Met122 is the most distinctive residue of this site. It is a nonpolar side chain exposed on the target's surface, right beside the lysine that carries biotin in proteins of this family. The target is the biotin carboxyl carrier protein of acetyl-CoA carboxylase, from Planctomycetota, and the chain shown may be one domain of it.

Around Met122 lies a mixed surface. The target's Ala121, Val124, Met88, Val89 and Phe149 add nonpolar area, while its Glu131, Asp150 and Asp113 offer negative charge and its Arg85 and Lys129 positive charge. Further off, a helix near the start of the target, with Gln5, Leu9, Leu12 and Asn16, and a strand with Val21, Glu22 and Leu23 complete the site.

The binder is a small protein of three helices. Helix 1 and helix 2 cover the Met122 region, and the loop after helix 2 and helix 3 reach the strand and the early helix. The structures described here are computed models, and whether a change helps or harms binding is likewise a computed prediction that no experiment has checked.

Target sequence: MDIKQLKDLVQLMVENDLTRVELREGETHILLRRGFPPVIAATGGAVAQPAVGAVPGAAPPAPQQTSGEVASNSPPADPNEHLIRSPMVGTFYAQHDPESPPFVNVGDEVGPDTVVCLVEAMKVFNEIKAEVSGRITKVLVKNAQAVEFDQPLFAVSLAHE

Starting binder sequence: SMSPAAAQLELARVLRADGSEEGKREYKAVFDEYQRLRRLGVSRRDAQEIMRRMMIRLIRKYRQ

The first round makes A12M/L15V, two changes in helix 1. In the starting design, the binder's Ala12 and Leu15 both rest against the target's Met122. The double change scores above the start, so both substitutions are carried forward as the current lead. Met12 now touches the target's Ala121 as well as Met122, and Val15 keeps its contact with Met122. The longer nonpolar side chain at 12 probably helps by covering more of this nonpolar patch, but the two changes come together and neither can be credited alone.

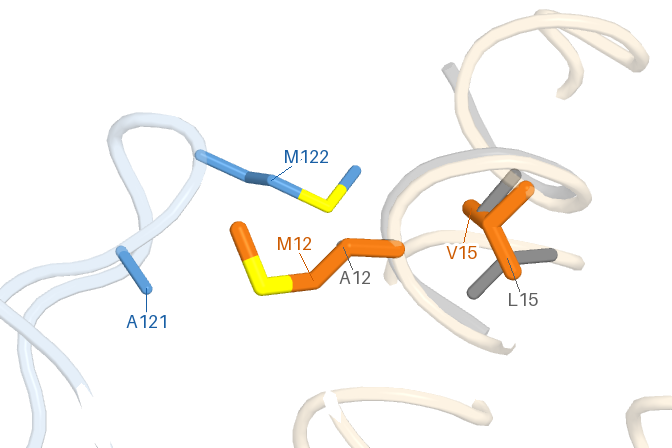
A12M/L15V beside the target's Ala121 and Met122, with the old side chains in gray, the new ones in orange and the target's residues in blue. Dashes in these pictures mark polar contacts in a single prediction; only those that persist from model to model count as bonds in the text.

The next round turns to helix 2 with Y27K. The binder's Tyr27 lies against the target's Ala121, Met122 and Val124. With lysine there, the design scores far below the current lead, which stays as it is. The model cannot place Lys27 with any confidence. A likely reason is that a charged side chain is a poor match for three nonpolar neighbors.

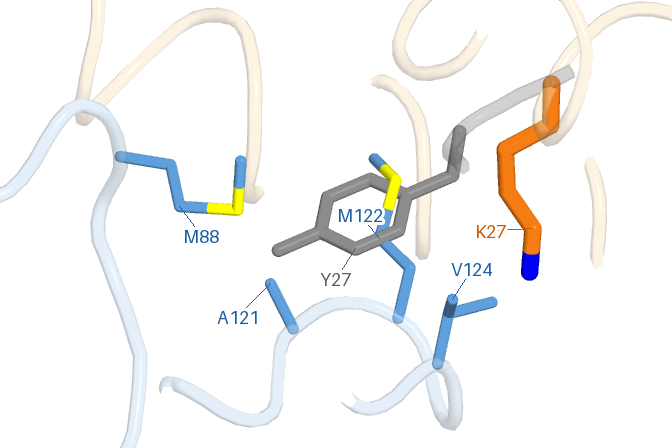
Y27K near the target's Met88, Ala121, Met122 and Val124.

Y34Q/D46W joins a change in helix 2 to one in helix 3. The binder's Tyr34 packs against the target's Pro87. Its Asp46 forms a salt bridge with the target's Arg20, touches Val21 and hydrogen-bonds to the backbone of Glu22. The pair scores far below the current lead and is dropped. Gln34 makes only faint contact with Pro87. Trp46 lies against Arg20, Val21 and Glu22, but the salt bridge and the hydrogen bond are gone. Losing those polar links may well matter, since tryptophan has no charge to offer Arg20, though the round does not separate the two changes.

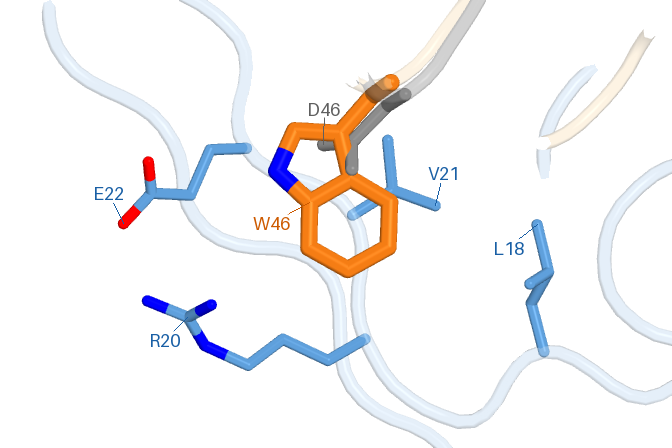
D46W near the target's Leu18, Arg20, Val21 and Glu22.

R44F tests the first turn of helix 3. The binder's Arg44 forms a salt bridge with the target's Asp150, although it also sits near Arg85, which carries the same charge. The phenylalanine version scores far below the current lead, and Arg44 is kept. Phe44 packs against both Arg85 and Asp150, so contact as such is not missing. What disappears is the positive charge facing Asp150, and that is the probable cause.

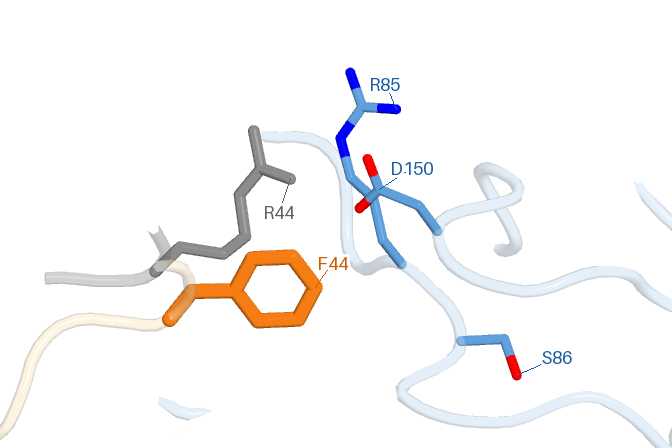
R44F near the target's Arg85, Ser86 and Asp150.

F31M returns to helix 2, where the binder's Phe31 packs on the target's Met88. The design scores below the current lead, so phenylalanine stays. Met31 still touches Met88 and adds Asn126, while the binder's Lys28 loses its hydrogen bond to that same Asn126. The flexible methionine may be a weaker partner here than a flat aromatic ring, even with one more neighbor in reach.

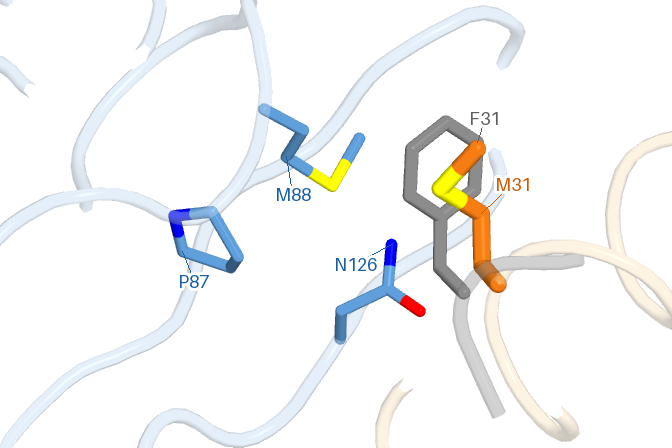
F31M near the target's Pro87, Met88 and Asn126.

R44Y puts a different aromatic residue at position 44, where the lead's arginine pairs with the target's Asp150 and tolerates the nearby Arg85. This version also scores below the current lead, and Arg44 remains. Tyr44 hydrogen-bonds to Asp150 and to the backbone of the target's Ser86, and it packs on Pro87. Elsewhere, the binder's Gln48 loses its hydrogen bond to Asp150 and its Met51 loses contact with Phe149. An uncharged hydroxyl probably does not fully replace a positive charge opposite Asp150, which also fits the result with phenylalanine.

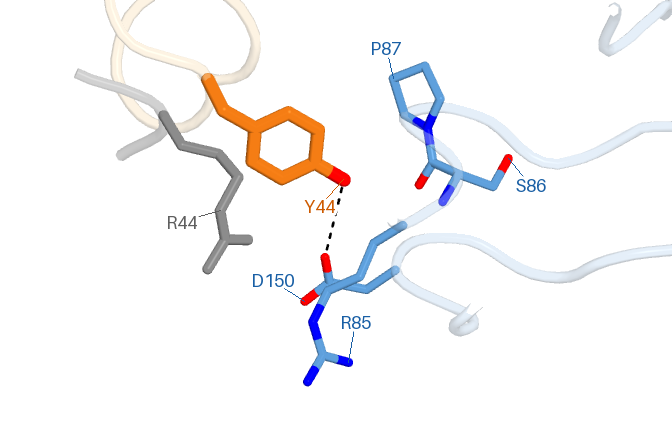
R44Y near the target's Arg85, Ser86, Pro87 and Asp150.

E33R/D46E again pairs helix 2 with helix 3. The binder's Glu33 has only a glancing contact with the target's Leu12, and Asp46 has the links to Arg20, Val21 and the backbone of Glu22 already described. The pair scores below the current lead and is not kept. Arg33 now packs on Leu12. Glu46 keeps the salt bridge with Arg20 and the contact with Val21, but it loses the hydrogen bond to Glu22's backbone and comes close to that residue's like charge. The binder's Arg53 and Arg57 also lose their contacts with the target's Asn16. The extra length of glutamate may be what upsets the fit at 46, but the share owed to E33R is unknown.

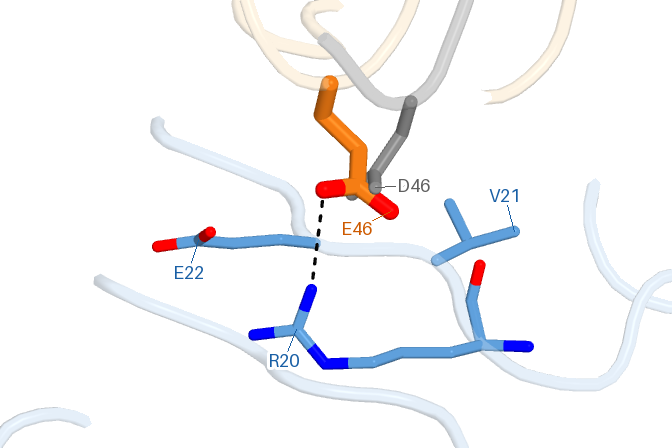
D46E near the target's Arg20, Val21 and Glu22.

F31L tries another nonpolar residue where the binder's Phe31 meets the target's Met88. It scores far below the current lead, and phenylalanine stays in place. Leu31 packs on Met88 and Asn126, the same two residues that methionine reached. Counting neighbors therefore does not explain the drop. The loss of the aromatic ring is the more plausible reason, and it is common to both replacements.

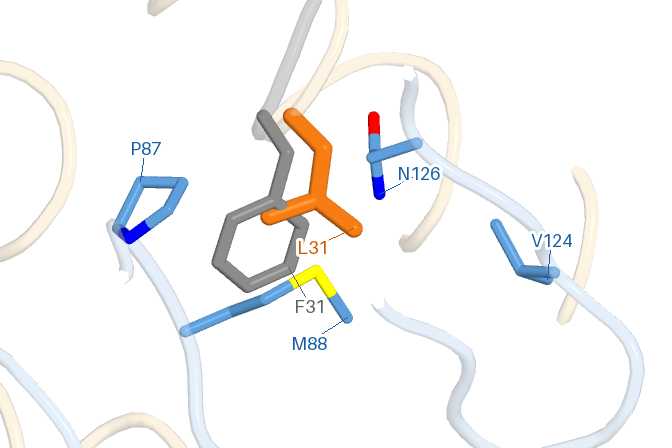
F31L near the target's Pro87, Met88, Val124 and Asn126.

R38Y changes the binder's Arg38, in helix 2, which packs on the target's Glu131 and forms a salt bridge with it. The result scores far below the current lead, so the arginine is retained. The model gives no dependable position for Tyr38. Tyrosine has no positive charge to pair with Glu131, which likely accounts for much of the loss.

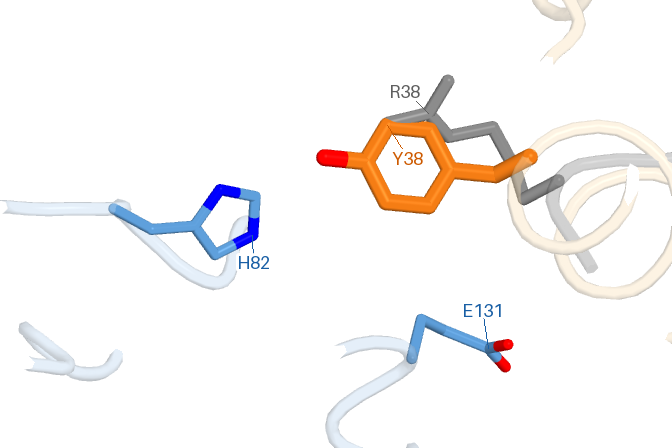
R38Y near the target's His82 and Glu131.

I50V trims a side chain in helix 3, where the binder's Ile50 touches the target's Leu18. This one scores level with the current lead, and the lead is left unchanged. Val50 contacts Leu12 of the target instead of Leu18. Exchanging one nonpolar contact for another of similar kind would be expected to make little difference.

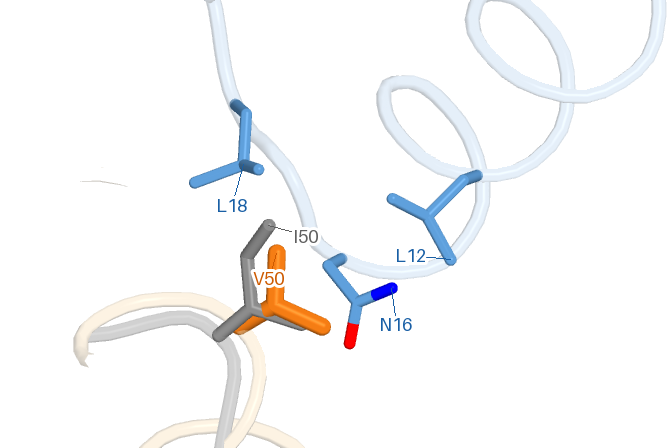
I50V near the target's Leu12, Asn16 and Leu18.

Q35L addresses the binder's Gln35, in helix 2, whose side chain hydrogen-bonds to the backbone of the target's Glu127. The leucine version scores far below the current lead, and glutamine stays. Leu35 has only slight contact with Asn126 and Glu127, and the binder's Lys28 loses its hydrogen bond to Asn126. Leucine cannot hydrogen-bond through its side chain, and here it seems to gain no firm packing in exchange.

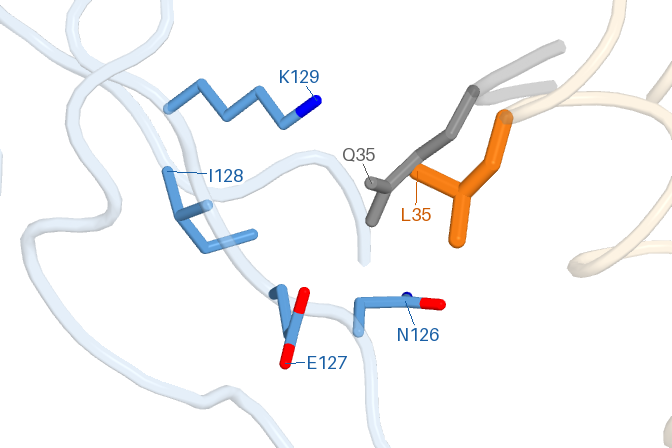
Q35L near the target's Asn126, Glu127, Ile128 and Lys129.

Y27A removes most of the side chain that covers the target's Ala121, Met122 and Val124. The design scores below the current lead, so Tyr27 remains. Ala27 has no lasting contact with the target. The small side chain presumably leaves this nonpolar area uncovered.

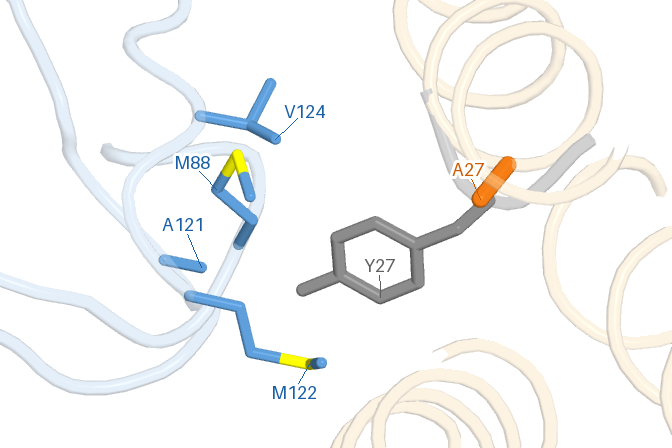
Y27A near the target's Met88, Ala121, Met122 and Val124.

M12H revisits position 12 in helix 1, where the lead's Met12 packs on the target's Ala121 and Met122. It scores far below the current lead, and methionine is kept. His12 still touches Met122 but no longer Ala121. A more polar side chain is probably less at home against these two nonpolar residues.

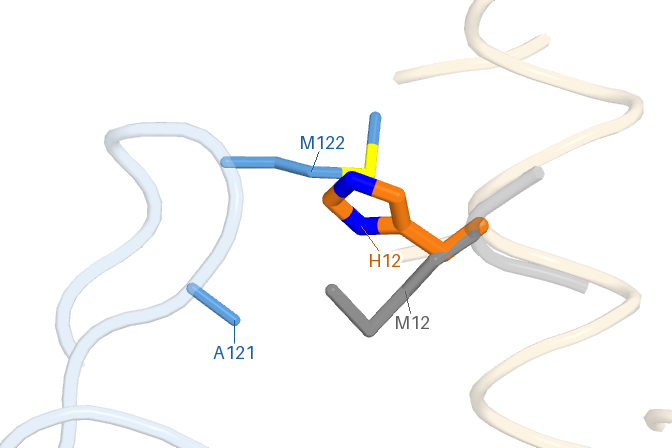
M12H near the target's Ala121 and Met122.

Q8R/Y27F changes helix 1 and helix 2 together. The binder's Gln8 packs on the target's Met88 and Val89 and hydrogen-bonds to Val89's backbone, while Tyr27 covers Ala121, Met122 and Val124. The pair scores far below the current lead and is set aside. Neither Arg8 nor Phe27 settles into a position the model can trust. Placing a charge beside Met88 and Val89 may be part of the trouble, but this round alone cannot assign the loss.

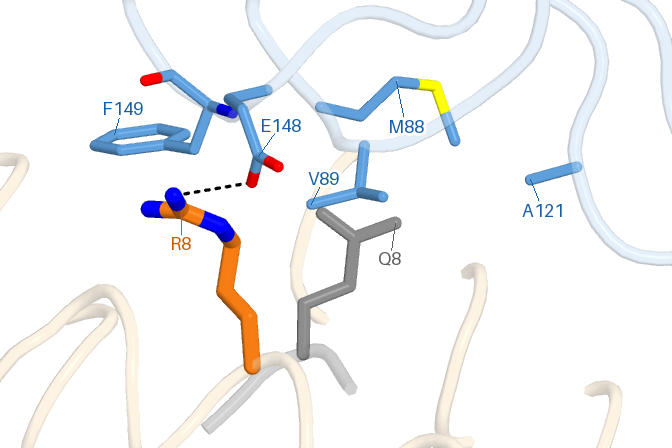
Q8R near the target's Met88, Val89, Ala121, Glu148 and Phe149.

Y27F now stands by itself, with Gln8 left intact. The tyrosine it replaces packs on the target's Ala121, Met122 and Val124. The design scores above the current lead and takes its place, so Phe27 is carried forward. Phe27 touches the same three residues. Tyrosine's hydroxyl has no hydrogen bond to the target in the model, so a purely nonpolar ring probably suits the patch better. The comparison also informs the previous round: with Phe27 present, adding Q8R is what turns a gain into a large loss.

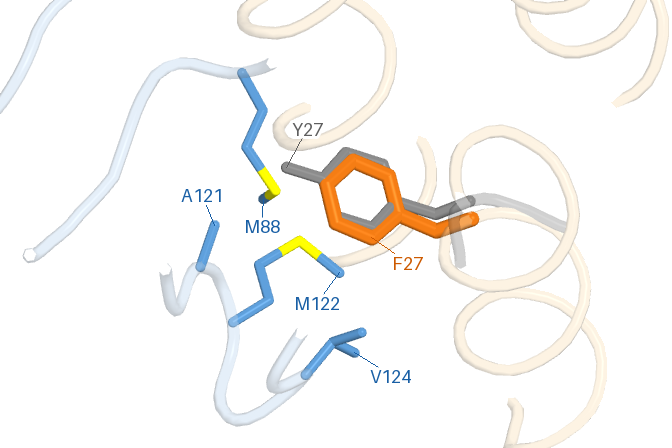
Y27F near the target's Met88, Ala121, Met122 and Val124.

F31K/L40V makes two changes in helix 2. The binder's Phe31 packs on the target's Met88, and its Leu40, near the end of the helix, packs on Met1 and Gln5. The pair scores far below the current lead, and both original residues stay. Lys31 touches Met88 and Asn126, while Val40 has only weak contact with Gln5 and Leu23. The binder's Arg44 gains packing on Arg85, but its Arg39 loses a salt bridge with the target's Asp113. Replacing an aromatic ring with a charged chain at 31 is a likely contributor, though the effect of L40V is not isolated.

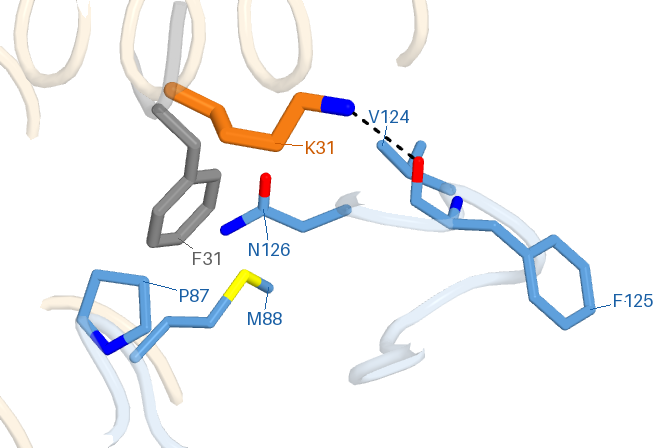
F31K near the target's Pro87, Met88, Val124, Phe125 and Asn126.

Q35Y takes up position 35 again, where the binder's Gln35 hydrogen-bonds to the backbone of the target's Glu127. This version scores above the current lead and becomes the new one, with Tyr35 carried forward. Tyr35 gives up that hydrogen bond but packs on Pro87, Ile128, Lys129 and Glu131. The binder's Arg39 gains packing on Asp113 and is no longer crowded by the like charge of Lys129. The broad contact of a large aromatic side chain probably outweighs the lost hydrogen bond, something the smaller leucine could not manage.

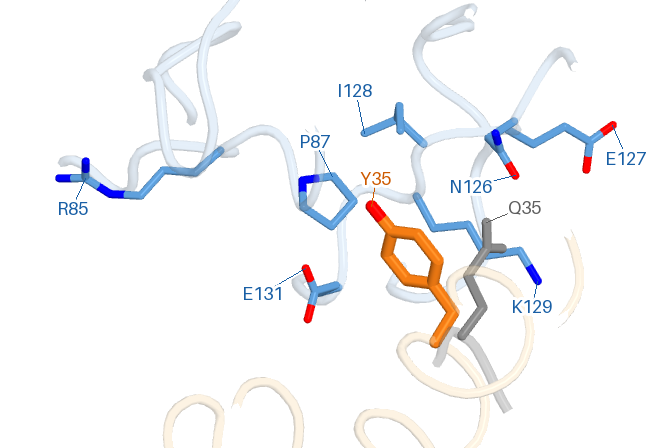
Q35Y near the target's Arg85, Pro87, Asn126, Glu127, Ile128, Lys129 and Glu131.

A5Y/G41Y adds a tyrosine to helix 1 and another to the loop after helix 2. The binder's Ala5 only grazes the target's Val89 and Phe149, and Gly41 shares a backbone-to-backbone hydrogen bond with Arg24. The pair scores below the current lead and is not adopted. Tyr5 packs on Val89, and Tyr41 keeps the backbone bond while packing on Arg24 and Glu25. The binder's Arg57 loses its hydrogen bond to the backbone of Glu15. Since most contacts are kept or increased, they do not clearly explain the decline.

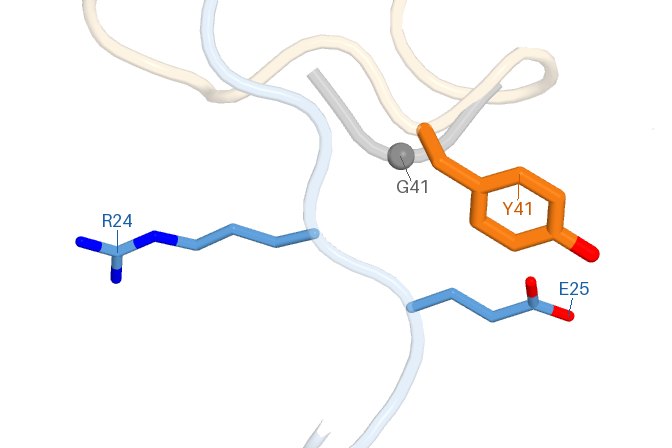
G41Y near the target's Arg24 and Glu25.

The best design overall is therefore the one that carries A12M, L15V, Y27F and Q35Y, and it is predicted to bind far better than the start.

Final binder sequence: SMSPAAAQLELMRVVRADGSEEGKREFKAVFDEYYRLRRLGVSRRDAQEIMRRMMIRLIRKYRQ

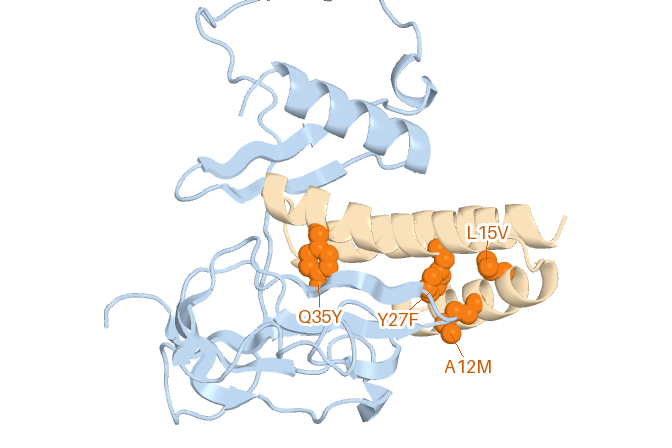
The whole final complex, with the target in pale blue, the binder in pale orange and the side chains that differ from the start shown as orange spheres.

Taken together, the predictions favor a binder that meets the Met122 region with nonpolar and aromatic side chains and keeps its charges for the target's acidic residues. At position 27 they favor phenylalanine over tyrosine, and they disfavor alanine and lysine. At 31 phenylalanine is preferred: methionine and leucine both score lower, as does lysine, though that came with L40V. Position 12 favors methionine over histidine, but its advantage over alanine was seen only together with L15V. Position 35 rewards a large aromatic residue that spreads over Pro87, Ile128, Lys129 and Glu131; leucine there is a poor substitute for either tyrosine or glutamine.

The polar positions ask for more exact chemistry. Arginine is favored at 38, facing Glu131, and at 44, facing Asp150, where neither aromatic replacement keeps up. Glutamine at 8 is worth preserving beside Met88 and Val89. Aspartate at 46 looks well suited to Arg20 and the backbone of Glu22, with the caution that both of its replacements were tried alongside another change. Position 50 seems tolerant, accepting isoleucine or valine.

What to avoid, by these predictions, is a charged side chain against the nonpolar patch, or the loss of a positive charge opposite Glu131 or Asp150. Extra contact is no guarantee either: several changes touch as many target residues as before, or more, and still score lower.